A histidine stands out on this target, a helix-turn-helix protein from Thermomonosporaceae. Its ring, which can both pack and hydrogen-bond, borders a nonpolar patch of leucine, valine and alanine, with arginines and acidic residues nearby.

Target sequence: MKQQRFLQVDGDSLRRLRLGHRLRQADLASVAGIDTSYLSLLETGRRRRASLAVVQRLAEALAVDMTELGVNEQQLQREGE

Starting minibinder, 84 residues: QFRPVGPSEAPKGPLTEKKRKFLRSLARRLQKKFPEFSLLQKYENGSIILHVFASPETPNAKEKFREIVKEFRESLEKFLKENQ

In silico complex, binder last:
Amino acid sequence: MKQQRFLQVDGDSLRRLRLGHRLRQADLASVAGIDTSYLSLLETGRRRRASLAVVQRLAEALAVDMTELGVNEQQLQREGE
Amino acid sequence: QFRPVGPSEAPKGPLTEKKRKFLRSLARRLQKKFPEFSLLQKYENGSIILHVFASPETPNAKEKFREIVKEFRESLEKFLKENQ
């Protein structure tokens, strides 16, 4: 069965990207398929990690690479080893 | 704060890394061309759903939404034909 891996998210970067799009948290959360409260926790740093699937959906929605959300490229490579 | 104008779905196909990079670039170009809008992409079951948001005071938002969607679809279709 596939293991769920959680990645470190930079909440300040996520918030800045959302505000750059001039969107409410509810709007971004709806597109990304997550709860608005969960997005709020990520942005404030109350939750510092999110699954690969969640991080990828946020990056795709905002048209950025996952590293722009604070994901470490070395961590992704090392998790494969 | 921007408000939704509507979603629009683009043709299905596998989400390769080349396609992902193209879609990111396309979204950024359209965002620059239509700065009164915000364009979010959702990938679901091989489909690309474009969610478009506009400020409440944007004139002709629905007409411009259709223009954005048309350009998004045409650009993506051209990319797909050129890249099999």
């Amino acid at each position: 069965m596939k293991q769920q891996r959680f990645l470190q998210v930079d909440g300040d970067s996520l918030r800045r990207l959302r505000l750059g799009h001039r969107l409410r948290q509810a709007d971004l959360a709806s597109v990304a398929g997550i709860d608005t409260s969960y997005l709020s926790l990520l942005e404030t740093g109350r939750r510092r990690r999110a699954s690969l699937a969640v991080v990828q959906r946020l990056a795709e929605a905002l048209a950025v690479d996952m590293t722009e959300l604070g994901v470490n490229e070395q961590q992704l490579q090392r998790e494969g080893e | 704060q921007f408000r939704p104008v509507g979603p629009s779905e683009a043709p299905k196909g596998p989400l390769t890394e080349k396609k992902r990079k193209f879609l990111r670039s396309l979204a950024r170009r359209l965002q620059k061309k239509f700065p009164e809008f915000s364009l979010l992409q959702k990938y679901e079951n091989g489909s690309i759903i474009l969610h478009v948001f506009a400020s409440p005071e944007t004139p002709n938002a629905k007409e411009k939404f259709r223009e954005i969607v048309k350009e998004f679809r045409e650009s993506l279709e051209k990319f797909l034909k050129e890249n099999q």

That histidine is target His21. Binder Ser38 and Leu40, on strand 2, rest against it, while arginines on binder helix 1 reach target Glu60, Asp65 and Glu68. All structures and binding changes here come from computer prediction, with nothing measured at the bench. Every mutation is in the binder, and each variant is built on the best design so far.

## Variant 1: Helix aromatics

Problem: Would one expect the Arg24Tyr, Arg28Trp variant to bind less well than the starting design?

Solution: Yes, far weaker binding is predicted. These helix 1 arginines form salt bridges with target Asp65 and Glu68, which neutral rings cannot replace. That loss is a likely cause, though the variant has no reliable modelled position.

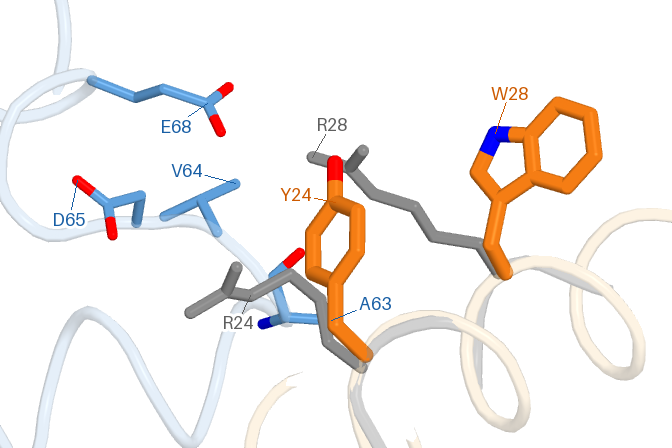
Arg24Tyr and Arg28Trp overlaid on the earlier pose, with old side chains gray, new ones orange and target Ala63, Val64, Asp65 and Glu68 blue. Throughout, dashed lines are the polar contacts of just the one model drawn; the text follows the consensus of the predictions, so the two can differ.

## Variant 2: Around the histidine

Problem: Is the Gln1Glu, Gln31Leu, Ser38Tyr variant a stronger or weaker binder than the start?

Solution: Much weaker, by prediction, and its placement is uncertain. Binder Ser38 hydrogen-bonds to target His21, where tyrosine may be too bulky. Binder Gln1 also touches target Arg24, and binder Gln31 grazes the histidine, so the cause remains open.

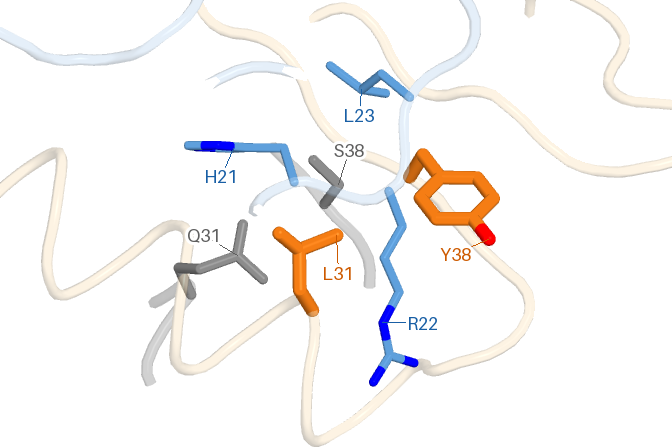
Ser38Tyr and Gln31Leu beside target His21, Arg22 and Leu23.

## Variant 3: Charges on the strands

Problem: How do Arg20Leu, Tyr43Arg and Phe53Asp alter recognition of the target?

Solution: Predicted recognition worsens sharply, leaving no trustworthy pose. Originally, binder Arg20 and Tyr43 meet target Glu60, and Phe53 on binder strand 3 covers target Leu23, Asp27 and Val31. Aspartate would remove that cover and put one acid beside another.

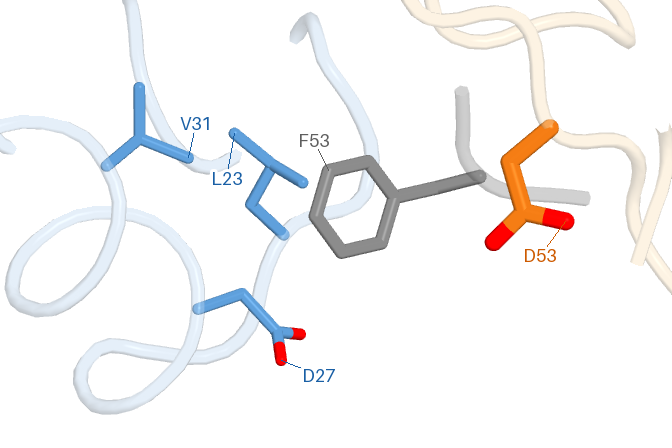
Phe53Asp with target Leu23, Asp27 and Val31.

## Variant 4: A charge reversal

Problem: Tell me whether Phe2Trp, Arg20Glu and Phe37Met compromise binding.

Solution: Yes, severely, in the prediction. Binder Arg20 pairs with target Glu60, so glutamate could turn attraction into repulsion. The loop mutations both lie near target Arg22, and without a dependable structure their share is unclear.

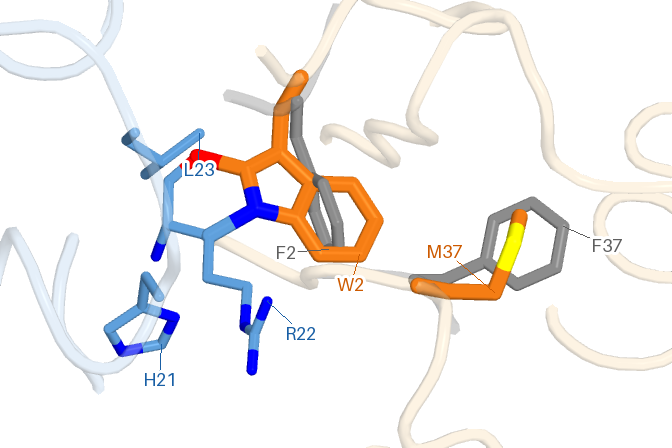
Phe2Trp and Phe37Met near target His21, Arg22 and Leu23.

## Variant 5: Terminus and strand 2

Problem: Phe2Leu, Leu39Glu and Lys42Asn: good idea or bad idea for binding?

Solution: Bad idea; computed binding drops steeply, and no clear pose emerges. Binder Phe2 lies against target Arg22, and binder Lys42 against target Val31. Binder Leu39 only brushes the target, but a charge there might unsettle strand 2.

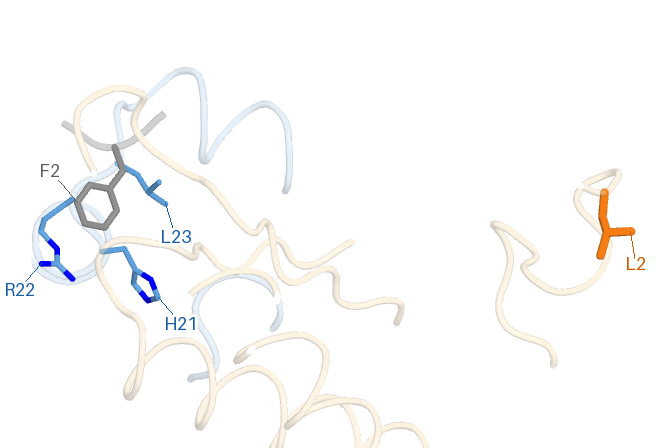
Phe2Leu overlaid on the earlier pose, with target His21, Arg22 and Leu23.

## Variant 6: Larger rings at the centre

Problem: Is the Arg20Asn, Ser38Tyr, Leu40Trp variant expected to bind less well than the start?

Solution: Yes, much weaker binding is predicted. Binder Leu40 nestles among target His21, Leu23, Leu28, Val31 and Ala61. Large rings at binder positions 38 and 40 plausibly crowd this patch, and asparagine cannot keep the salt bridge to target Glu60. The new arrangement is unresolved.

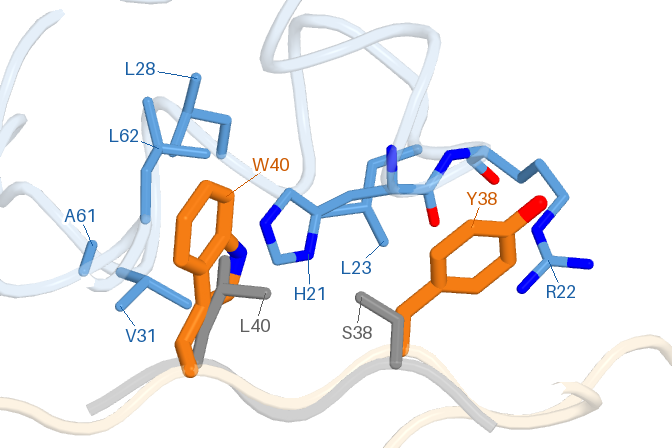
Leu40Trp and Ser38Tyr overlaid on the earlier pose, near target His21, Leu23, Leu28, Val31 and Ala61.

## Variant 7: Replacing phenylalanines

Problem: Is the Arg3His, Phe37Leu, Phe53Gln variant stronger or weaker than the start?

Solution: Far weaker, as modelled, with no settled pose. Moving the charge of binder Arg3 away from target Arg24 looks helpful. However, binder Phe37 changes too, and a polar glutamine probably covers target Leu23 and Val31 less well than binder Phe53 does.

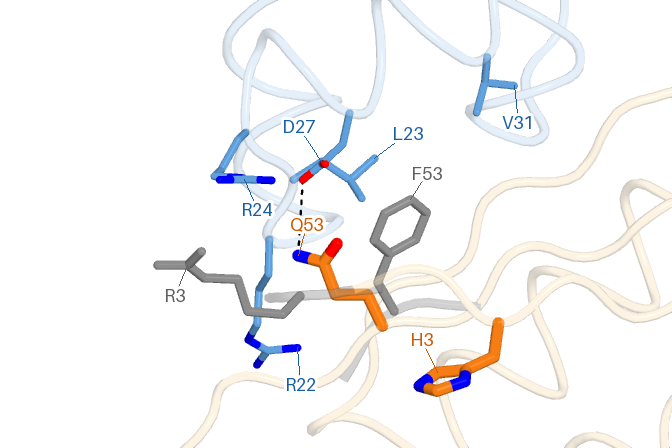
Phe53Gln and Arg3His with target Arg22, Leu23, Arg24, Asp27 and Val31.

## Variant 8: Near the amino terminus

Problem: How do Phe2Leu and Val5Ile change the way the binder recognises the target?

Solution: Predicted recognition improves, making this the best design so far. Binder Leu2 keeps the backbone hydrogen bond and packing with target Arg22, so a ring seems unnecessary. The backbone of binder Phe37 gains a hydrogen bond to the same arginine, while Ile5 on strand 1 makes no lasting target contact.

Both mutations carry forward, and neither can take sole credit. Since Phe2Leu is also in variant 5, suspicion there shifts toward the strand 2 mutations.

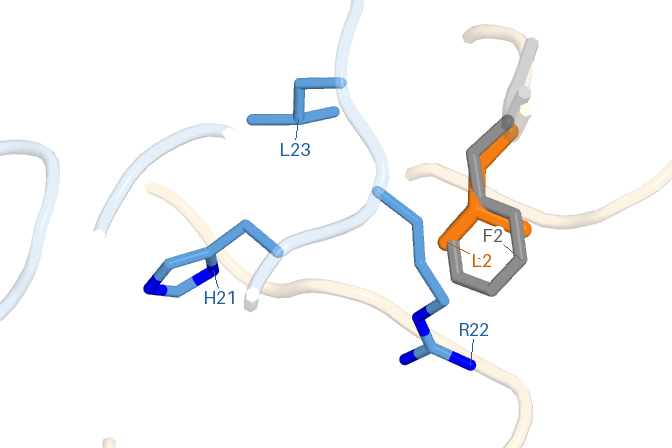
Phe2Leu beside target His21, Arg22 and Leu23.

## Variant 9: Lysine and aspartate

Problem: Tell me if Arg24Lys and Pro35Asp compromise binding.

Solution: No, predicted binding is about the same, and neither is kept. Binder Lys24 retains the salt bridge with target Asp65, and binder Asp35 retains the loop's backbone hydrogen bond to target Arg22. These preserved bonds may explain the tolerance, although binder Leu40 loses touch with target Leu28.

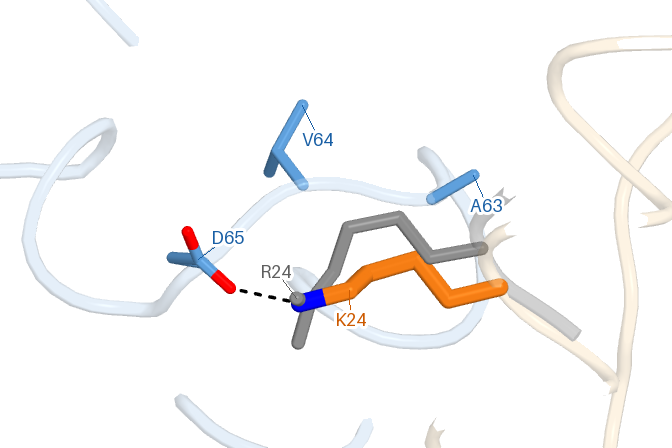
Arg24Lys with target Ala63, Val64 and Asp65.

## Variant 10: Terminus and strand 3

Problem: Leu2Glu with His51Tyr: good or bad for binding?

Solution: Bad; expected binding falls a long way, and the binder cannot be placed reliably. Glutamate might seem suited to target Arg22, but binder Leu2 holds it through packing and a backbone bond, which an acid may support poorly. Tyrosine could also crowd target Val31, where binder His51 rests.

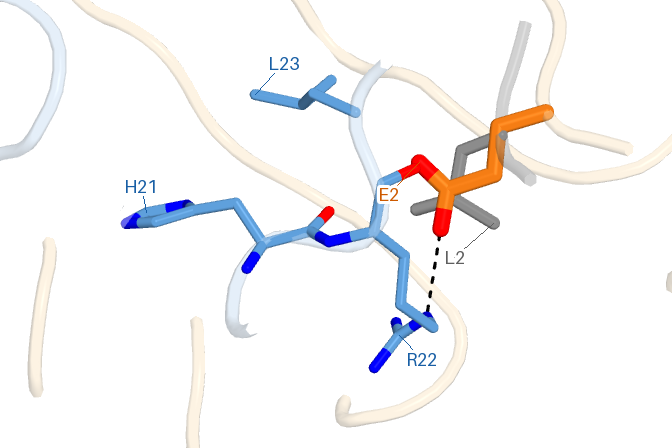
Leu2Glu near target His21, Arg22 and Leu23.

## Variant 11: Outside the interface

Problem: Would one expect Lys12Leu, Ser25Glu and Glu57Asp to weaken binding?

Solution: No, better binding is predicted, and all three join the best design so far. Binder positions 12 and 57 lie in loops and 25 in helix 1, and none touches the target consistently before or after. The contacts do not explain this gain.

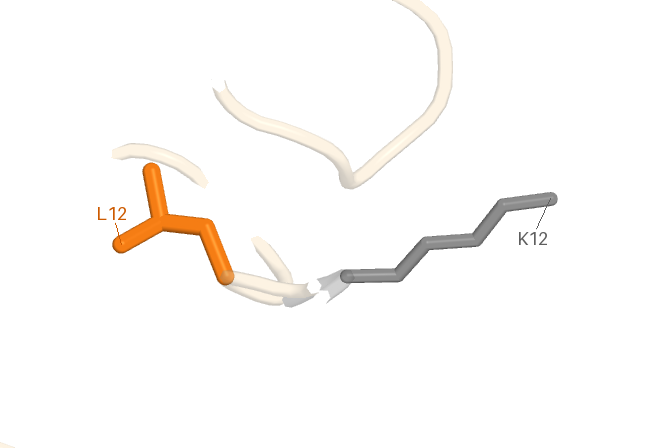
Lys12Leu, with no target residue close enough to draw.

## Variant 12: Loop, helix and strand

Problem: Is the Gln1Asp, Arg24Leu, Ser38Tyr variant stronger or weaker than the best design so far?

Solution: Much weaker in the prediction, which offers no credible pose. Leucine cannot form a salt bridge with target Asp65, and tyrosine again replaces the small serine at target His21. Binder Gln1's packing against target Arg24 may suffer too. Every variant with Ser38Tyr fares badly, but none tests it alone.

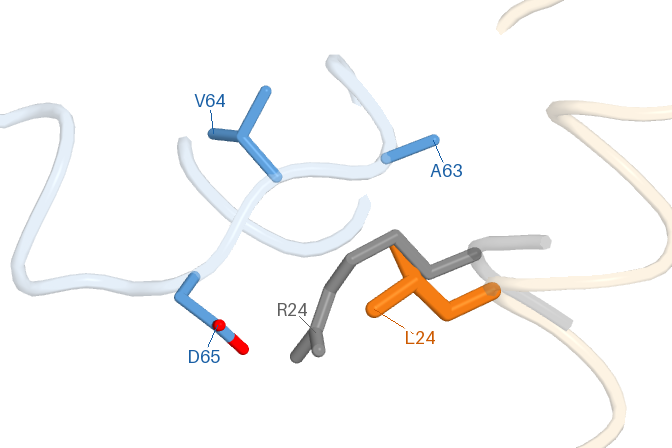
Arg24Leu with target Ala63, Val64 and Asp65.

## Variant 13: Along the sheet

Problem: How do Gln41Ser, Lys42Asn and His51Ile affect recognition?

Solution: Modelled recognition worsens. Binder Asn42 and Ile51 still touch target Val31, and the asparagine adds a hydrogen bond to its backbone. Binder Ser41, however, loses the backbone pairing with target Ala61. This may be the cost, and it suggests that side-chain changes can shift a main-chain bond.

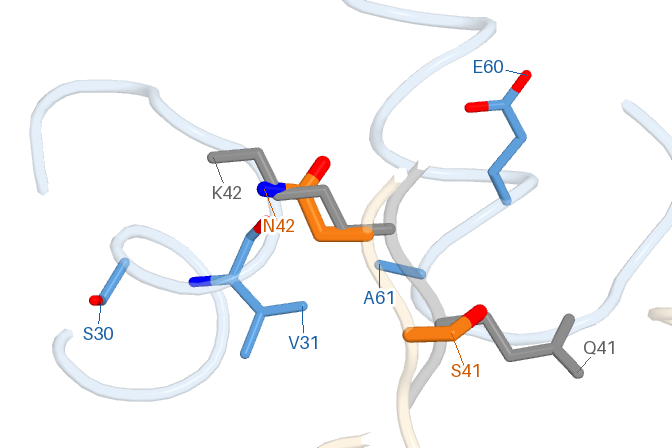
Gln41Ser and Lys42Asn with target Ser30, Val31, Glu60 and Ala61.

## Variant 14: Nonpolar replacements

Problem: Tell me whether Leu2Ala, Arg24Val and Gln41Met harm binding.

Solution: Yes, predicted binding suffers greatly. Binder Ala2 keeps its backbone bond to target Arg22 but no longer packs there, and binder Val24 reaches only target Ala63, giving up the salt bridge. Hydrogen bonds from binder Phe37 to target Arg22 and from binder Ser38 to the target His21 side chain also vanish. Binder Met41 keeps its backbone pairing and adds contact with target Ala63, apparently too little to compensate.

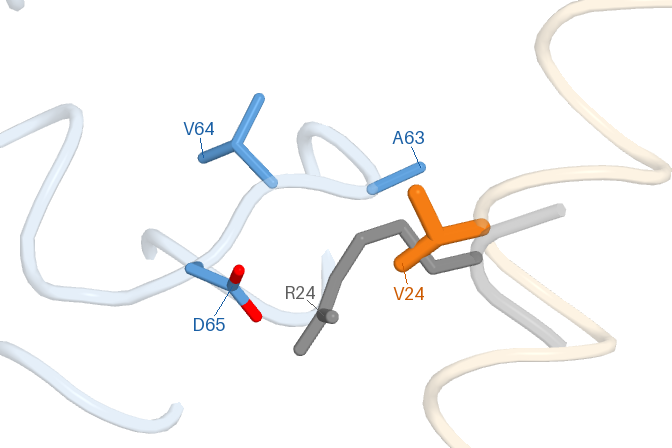
Arg24Val beside target Ala63, Val64 and Asp65.

## Variant 15: Two glutamates

Problem: Glu36Asp and Glu67Lys: good idea or bad idea?

Solution: Neither, really; computed binding holds steady, and the pair is not adopted. Binder loop residue 36 only skims target Arg22 with either acid, and position 67 on helix 2 has no persistent target contact. A new hydrogen bond from binder Gln31 to target His21 brings no evident benefit.

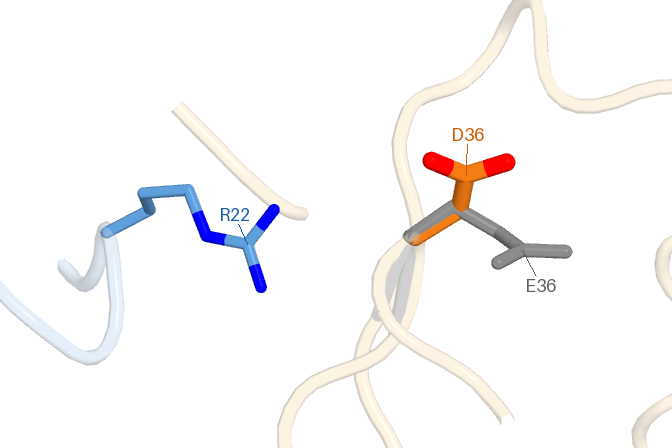
Glu36Asp near target Arg22.

## Variant 16: Similar side chains

Problem: Is poorer binding expected from Leu2Met, Ile5Val and Lys42Arg?

Solution: No, comparable binding is predicted, so the best design so far stands. Binder Met2 loses its backbone bond but lies against target Leu23 as well as Arg22. Binder Arg42 bonds to the backbone of target Val31, yet presses near the like charge of target Arg57. Gains and losses may cancel, while binder Val5 stays out of steady contact.

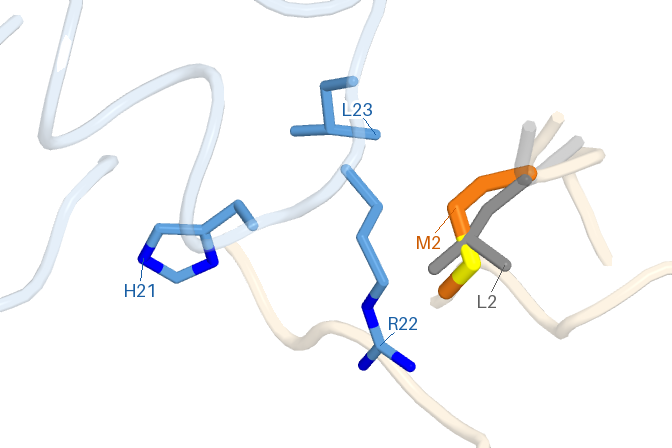
Leu2Met with target His21, Arg22 and Leu23.

## Variant 17: Moving charges

Problem: Is the Arg20Leu, Pro35Asp, Gln41His variant a stronger or weaker binder than the best design so far?

Solution: Weaker, by prediction, so it is set aside. Binder Asp35 and His41 keep their backbone bonds, and binder Leu40 gains contact with target Leu62. Binder Leu20 touches target Glu60 but cannot pair with its charge, making the lost salt bridge the likeliest cause.

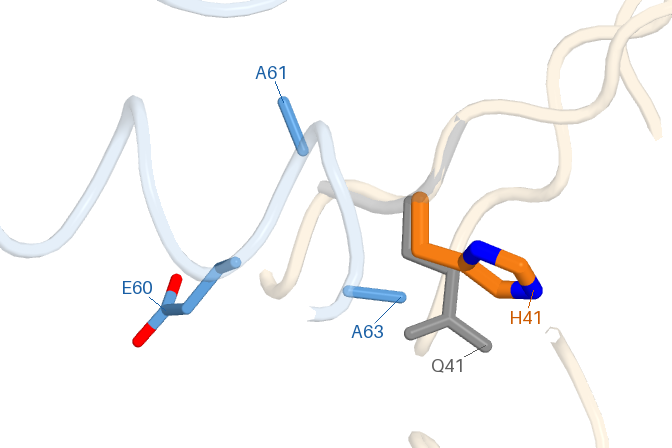
Gln41His with target Glu60, Ala61 and Ala63.

## What the target wants

The best design overall is variant 11, which carries Phe2Leu, Val5Ile, Lys12Leu, Ser25Glu and Glu57Asp and is predicted to bind far better than the start.

Final sequence: QLRPIGPSEAPLGPLTEKKRKFLRELARRLQKKFPEFSLLQKYENGSIILHVFASPDTPNAKEKFREIVKEFRESLEKFLKENQ

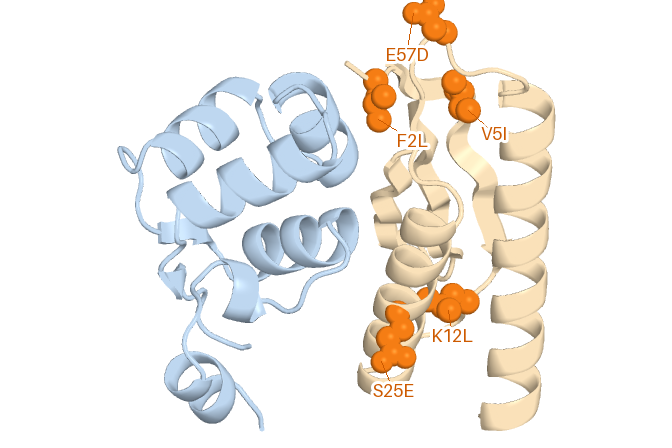
The final complex, with the target pale blue, the binder pale orange and side chains that differ from the start as orange spheres.

Because the mutations come in groups, lessons about single positions are inferences. At the centre, the predictions favor binder Leu40 in the nonpolar patch, Phe53 over target Leu23, and a small hydrogen-bonding Ser38 at target His21. They also favor keeping the backbone of binder residue 41 paired with target Ala61.

Around that centre, they favor positive side chains at binder positions 20, 24 and 28, facing target Glu60, Asp65 and Glu68, with lysine apparently tolerated at 24. Target Arg22 seems best served by binder backbone hydrogen bonds and a medium-sized nonpolar residue, leucine or methionine, at position 2.

The predictions argue against bulky rings at binder positions 38 and 40, polar replacements at 53, a tiny or acidic residue at 2, and removing the positive charges that helix 1 presents to the target's acids.